Reading a minibinder interface on a HAD superfamily hydrolase

The surface covered here is a stretch of beta strand, with its neighboring helices and loops, on a HAD superfamily hydrolase from Paucilactobacillus suebicus. A 78-residue minibinder lays its fifth strand alongside the target's strand, joined to it by backbone hydrogen bonds. Every structure and binding outcome below is computed, and none is measured.

Target sequence: MIKHIFSDMDGTLLNSGHKISDITIQFVRESNIPFTLVSGRAPQQMEEHINLLGLDSPQIGFNGGIIFSIKNNGSLHVLKESPMDINVCKNLLYILGVNFPEASLCFFDEYNCFTFKIDEGINMFREVSPQNPIIADINSFFSKNRKILKVTVICPKQNLIDKIISLLNSINLKTPI

Starting binder: MRRLRRRVLRVVRLNGVEVVFARLDDGSEATFLRRDGREILELRRYRSGLYELTAYNINLLLDFEFTDDRLEITRPRR

Backbone model:
């Protein structure tokens, strides 16, 4: 007896066209089995799929960083979240921005995607993971009380990723610099 | 039946941390770190050649110290 279905949205539920098949939609909508999507995506990037499947129950975004539901009026209801240490996030974003200006950065709260600039990497990333980032200024962004649930670095080259990983291996993100 | 999406190719377990190598249905490859059943860090290579390094749940990452060879993007040997 299946008591609850947890489905990885990007890898299991979406076909090669990034759509949910009609047969899957019908099964989920007509099933009495509880159904929870799990994804690395932000809630806003999951909303269309949640609505299509008729899900009004808790769902899991940011690979466990948020538990949320979408209300009938379309509003986000946050049940639980695990934000990153904000000083670690600030240090990470600053170090990456200074040392790797050719990389593109995205960072997310529960509602929005942010970046420091719209560059080629952001545009390429939007082709594989659609989102509408808001341009933020690093100095003024962190002067407010903020939550960050996900940080993403976009690179066109393997060797740049290798350099980033090497730098991260060599620093302590907890300690203010 | 289950949708086959993330094809796990290899798992390496080190002191309560899993390093997982997988292929995804869109043809991308991923290497990710898991601790306590939660992904902390993921490195993904898209078919287009784009690389994405993502940190989730960074509070769990604060207790994990990188080593020189802990996280890499490699396609597992065929």
């Amino acid at each position: 007896m299946i008591k609850h279905i947890f489905s990885d949205m990007d890898g299991t539920l979406l076909n090669s066209g990034h759509k949910i098949s009609d047969i899957t939609i019908q099964f989920v909508r007509e099933s009495n089995i509880p159904f929870t999507l799990v994804s690395g995506r932000a809630p806003q990037q999951m909303e269309e799929h949640i609505n299509l499947l008729g899900l009004d129950s808790p769902q899991i975004g940011f690979n466990g960083g948020i538990i949320f539901s979408i209300k009938n009026n379309g509003s986000l209801h946050v049940l639980k979240e695990s934000p990153m240490d904000i000083n670690v996030c600030k240090n990470l974003l600053y170090i990456l921005g200074v040392n790797f200006p050719e990389a593109s950065l995205c960072f997310f709260d529960e509602y929005n995607c942010f970046t420091f600039k719209i560059d080629e990497g952001i545009n390429m990333f939007r082709e594989v993971s659609p989102q509408n980032p808001i341009i933020a200024d690093i100095n003024s962004f962190f002067s407010k009380n903020r939550k960050i649930l996900k940080v993403t670095v976009i690179c066109p080259k393997q060797n740049l990723i290798d350099k980033i990983i090497s730098l991260l291996n060599s620093i302590n993100l907890k300690t203010p610099i | 039946m289950r949708r086959l999406r993330r094809r796990v190719l290899r798992v390496v377990r080190l002191n309560g941390v899993e390093v997982v190598f997988a292929r995804l249905d869109d043809g991308s490859e991923a290497t990710f770190l898991r601790r306590d059943g939660r992904e902390i860090l993921e490195l993904r290579r898209y078919r287009s050649g784009l690389y994405e390094l993502t940190a989730y749940n960074i509070n769990l990452l604060l207790d994990f110290e990188f080593t020189d060879d802990r996280l890499e993007i490699t396609r597992p040997r065929r």

Each step makes a substitution in the working design, meaning the best binder so far.

1. The binder's I58, in its helix, rests against target M84 and V88. Would I58E bind better or worse than the starting design? Result: Worse, by prediction, so I58 stays. The variant has no reliable placement on the target. A likely reason is the cost of pressing a charged carboxylate against nonpolar side chains.

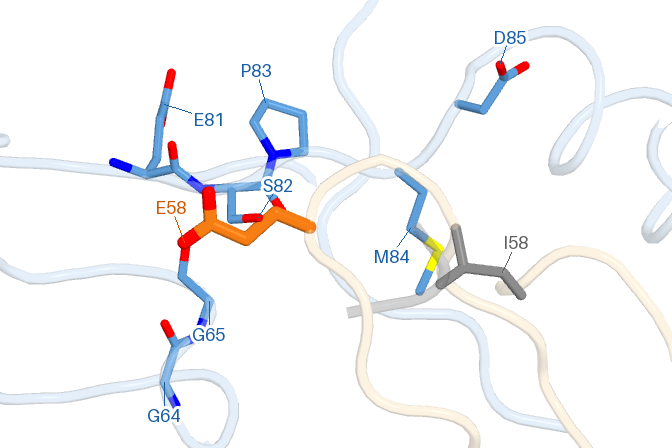
I58E laid onto the earlier pose, with the old side chain gray, the new one orange, and target residues including M84 and D85 blue. Each close-up shows one of several predicted models, with close polar atoms joined by dashes; a bond that most other predictions lack is treated as absent in the text.

2. Binder L53, in the fifth strand, forms a backbone hydrogen bond with target V153. True or false: L53M binds less tightly than the working design. Result: True, it is predicted to bind less tightly, and L53 stays. No dependable bound arrangement emerges. Methionine can make the same backbone bond, which suggests that side-chain shape matters here, with branched leucine fitting better than a longer, more flexible chain.

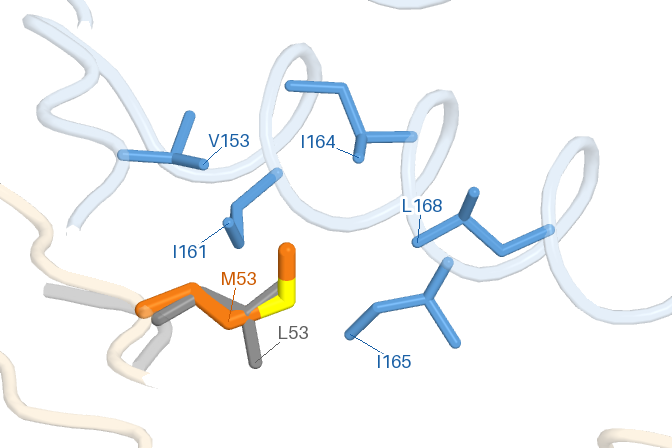
L53M beside target V153, I161, I165 and L168.

3. L62, in the binder's helix, lies against target V88 and K174. What happens to binding if we go with L62D? Result: Predicted binding gets weaker, so the substitution is dropped. The variant cannot be placed with confidence. Aspartate could in principle pair with the lysine, but its charge probably sits poorly beside the valine.

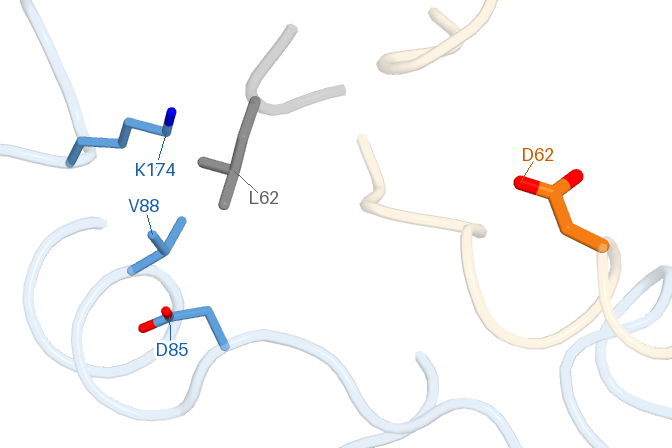
L62D laid onto the earlier pose, near target D85, V88 and K174.

4. Binder L4 sits in a loop and only grazes target G11. Does L4M bind the target more tightly than the working design? Result: No, computed binding is essentially unchanged, and L4 stays. The methionine makes no lasting contact with the target, so this position seems peripheral.

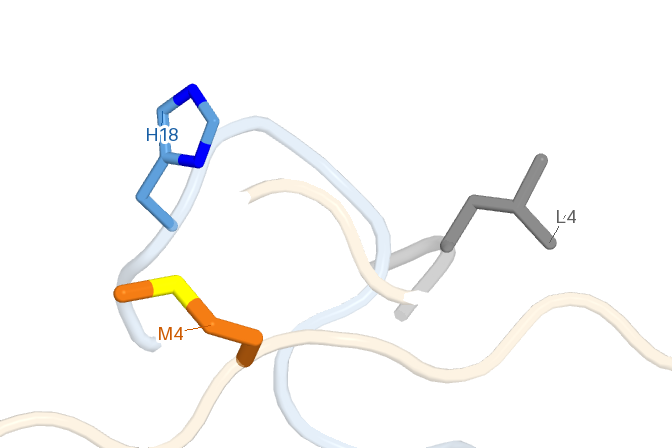
L4M near target H18, with the old binder laid onto the new pose.

5. F66, in the binder's sixth strand, leans on target N169. Is F66Y worth pursuing for binding? Result: Not for binding, which is predicted to be about the same, so F66 stays. The tyrosine just brushes target N172. Elsewhere, binder L53 gains contact with target I161 while binder E52 loses target I154, changes that may offset each other.

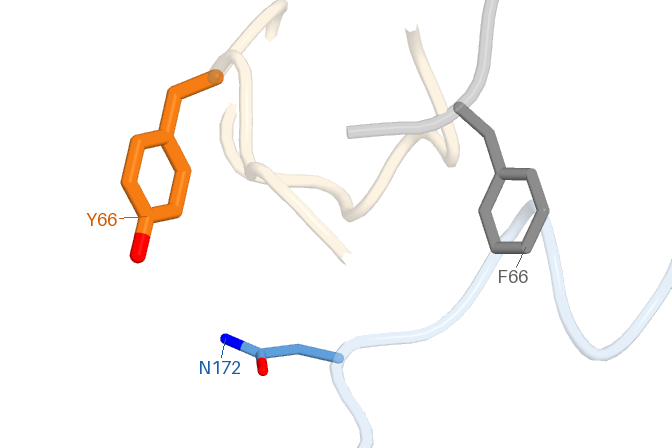
F66Y near target N172, with the old binder laid onto the new pose.

6. Binder E52, in the fifth strand, sits against target F125, T152 and I154. Is it true that E52L would leave binding unaffected? Result: No, predicted binding rises sharply, and E52L enters the working design. Leucine touches the same residues, although binder N59 loses its hydrogen bond to the backbone of target D85. The gain probably comes from covering a largely nonpolar patch without having to strip water from a charge.

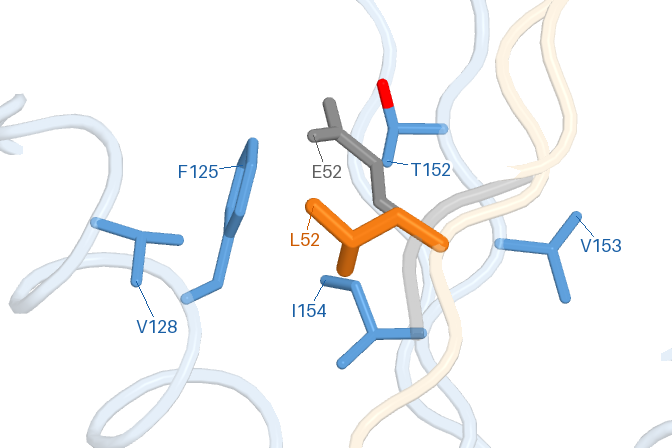
E52L with target F125, V128, T152 and I154.

7. The binder's new L52 now covers target F125, T152 and I154. Would L52K bind better or worse than the working design? Result: Far worse in the prediction, so L52 stays. Lysine keeps only T152. Binder N59 regains its bond to target D85, but binder Y46 and R77 lose their contacts with target V128 and L168, respectively. Both glutamate and lysine trail leucine, suggesting that this patch disfavors charge of either sign.

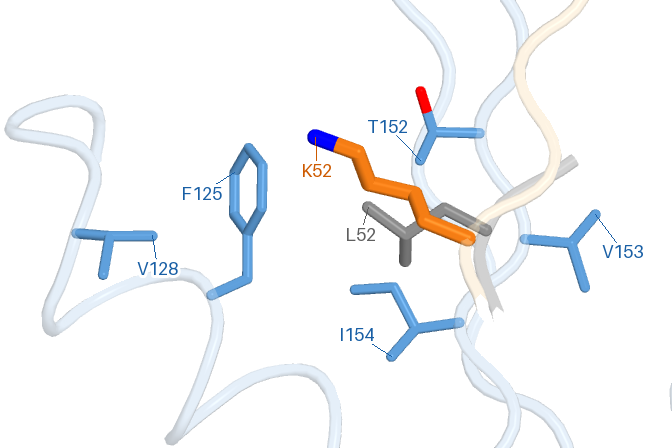
L52K with target F125, V128, T152 and I154.

8. In the working design, binder I58 nestles against target M84, V88 and L92. True or false: I58A binds less tightly. Result: True, modelled binding is much weaker, and I58 is retained. The binder shifts, leaving alanine in faint contact with target N63 and G64. Binder Y56 and N57 find new hydrogen bonds to target N63 and S82, while contacts with target G40, N169 and L173 are lost. Together with I58E, this suggests that a substantial nonpolar side chain anchors the helix.

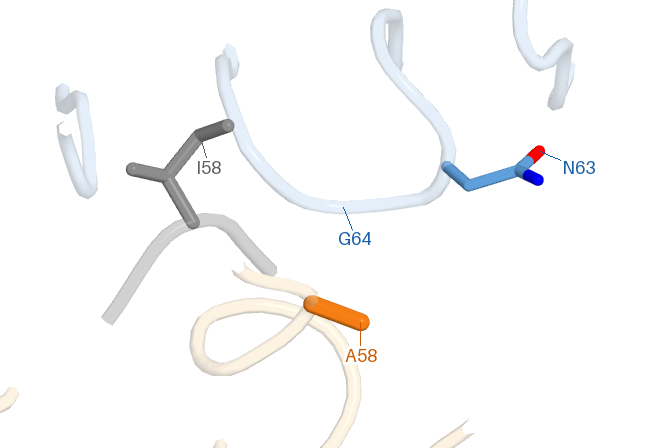
I58A near target N63 and G64, with the old binder laid onto the new pose.

9. Y46, in the binder's fourth strand, touches target V128. What happens to binding with Y46F? Result: Very little, as predicted binding is roughly unchanged, and Y46 stays. Phenylalanine keeps the V128 contact, so the tyrosine hydroxyl appears dispensable.

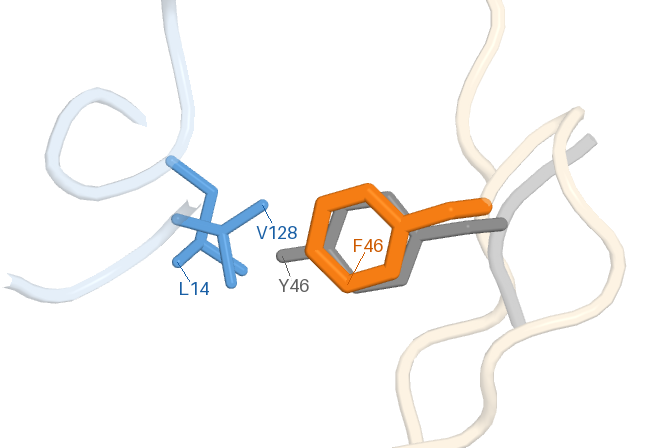
Y46F with target L14 and V128.

10. Binder L62, in the helix, currently rests on target L173. Does L62F bind the target more tightly than the working design? Result: No, expected binding is essentially the same, and L62 stays. The ring reaches target V88, L168, L173 and K174. There seems to be room for a larger residue, but the wider contact brings no predicted benefit.

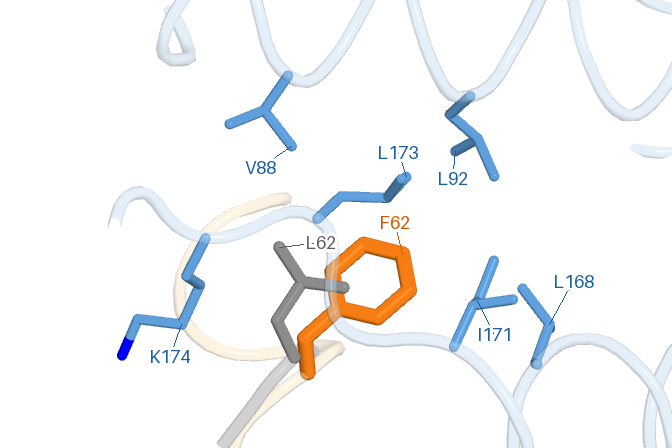
L62F among target V88, L168, L173 and K174.

11. Binder L53 still pairs through its backbone with target V153. Is L53W worth pursuing for binding? Result: No, it is predicted to bind far worse and is set aside. No trustworthy bound pose appears. Tryptophan may be too bulky for the space between the target's strand and nearby helix. Since methionine also loses ground, a close fit probably matters more than hydrophobicity alone.

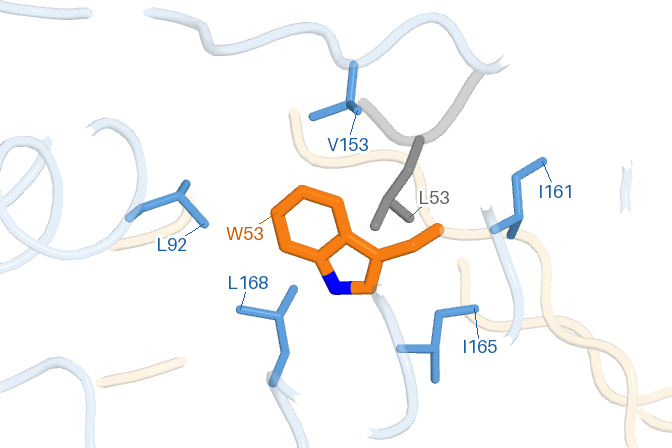
L53W among target L92, V153, I161, I165 and L168.

12. Binder L50, in the fifth strand, lies on target M124. Is it true that L50D would leave binding unaffected? Result: No, computed binding drops steeply, so L50 stays. The binder's position becomes uncertain. Aspartate plausibly removes a nonpolar contact while adding a charge, and it is also a poor strand former.

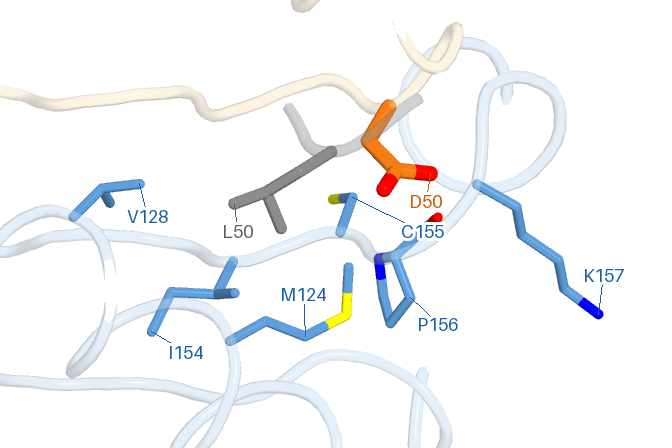
L50D laid onto the earlier pose, near target M124, V128 and I154.

13. N57, in the loop just before the binder's helix, makes only glancing contact with target M84. Would N57D bind better or worse than the working design? Result: Better, by prediction, and N57D is carried forward alongside E52L. Aspartate touches M84 just as lightly, so its own contacts do not explain the gain. Binder R38 acquires a hydrogen bond to the backbone of target N63, which may point to an indirect effect.

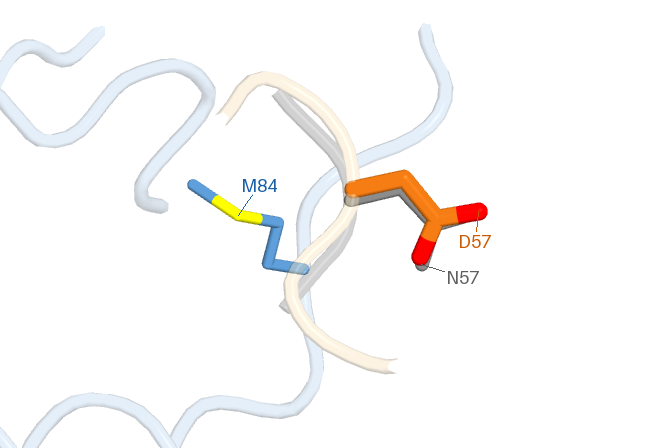
N57D beside target M84.

14. Binder L62 now meets target V88, L173 and K174. True or false: L62P binds less tightly than the working design. Result: False, predicted binding is roughly equal, and L62 stays. Proline only skims K174. Binder L53 and F64 gain contacts with target I161 and I165, respectively, while binder R38 loses its contact with target G64. Proline often disrupts helices, yet it is tolerated here. Seen alongside L62F and L62D, this suggests that avoiding a negative charge matters more at this position than size.

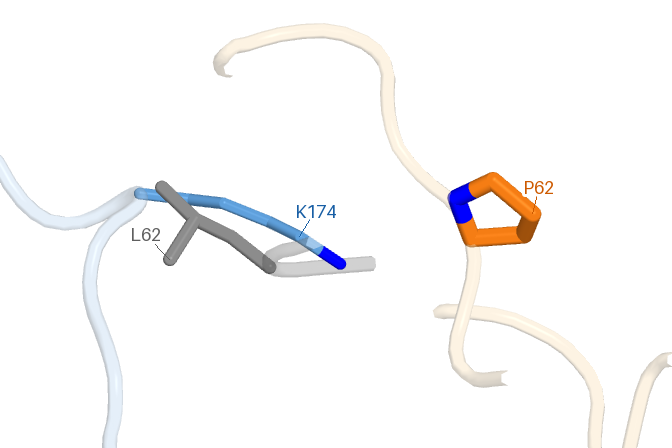
L62P near target K174, with the old binder laid onto the new pose.

15. Binder Y51, in the fifth strand, shares a backbone hydrogen bond with target C155 and lies against Q158 and I161. What happens to binding if we go with Y51W? Result: It improves in the prediction, and Y51W joins the working design. Tryptophan keeps the C155 bond and the I161 contact but gives up Q158. Its broader ring may cover the isoleucine better, though the contacts alone do not establish that.

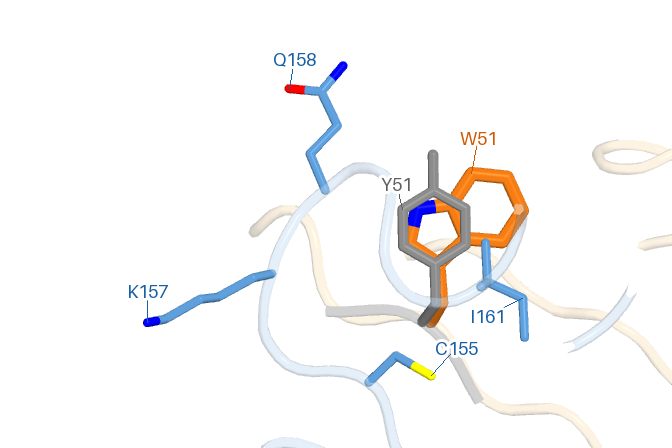
Y51W with target C155, K157, Q158 and I161.

The best design overall is Y51W/E52L/N57D. It is predicted to bind far better than the starting binder, and its interface is modelled with confidence.

Final binder: MRRLRRRVLRVVRLNGVEVVFARLDDGSEATFLRRDGREILELRRYRSGLWLLTAYDINLLLDFEFTDDRLEITRPRR

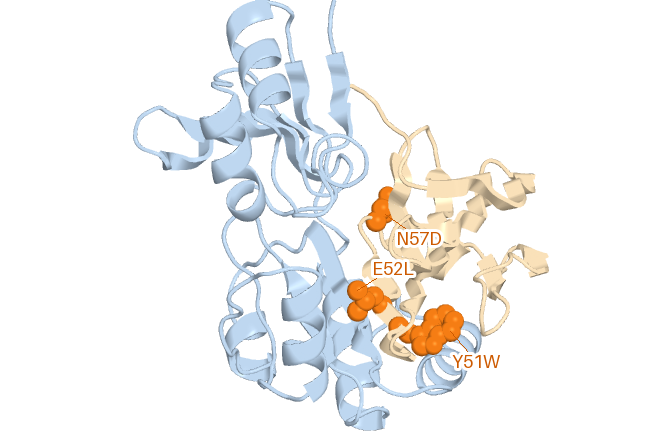
The final complex, with the target pale blue, the binder pale orange, and the Y51W/E52L/N57D side chains as orange spheres.

The predictions favor a binder that pairs its strand with the target's, with binder positions 51, 53 and 55 bonding to the backbones of target C155, V153 and V151. Along that strand they favor well-fitted nonpolar side chains: L50 against target M124, W51 and L53 against target I161, and especially L52 over target F125, T152 and I154. In the binder's helix, they favor isoleucine at 58 against target M84 and V88. Aspartate is preferred to asparagine at neighboring position 57, for less clear reasons.

Binder positions 4, 46 and 66 accept the conservative substitutions tried, and 62 accepts nonpolar residues of quite different shapes. The predictions argue against either charge at 52, a negative charge at 50, 58 or 62, shrinking 58 to alanine, and replacing leucine at 53 with a longer or bulkier side chain.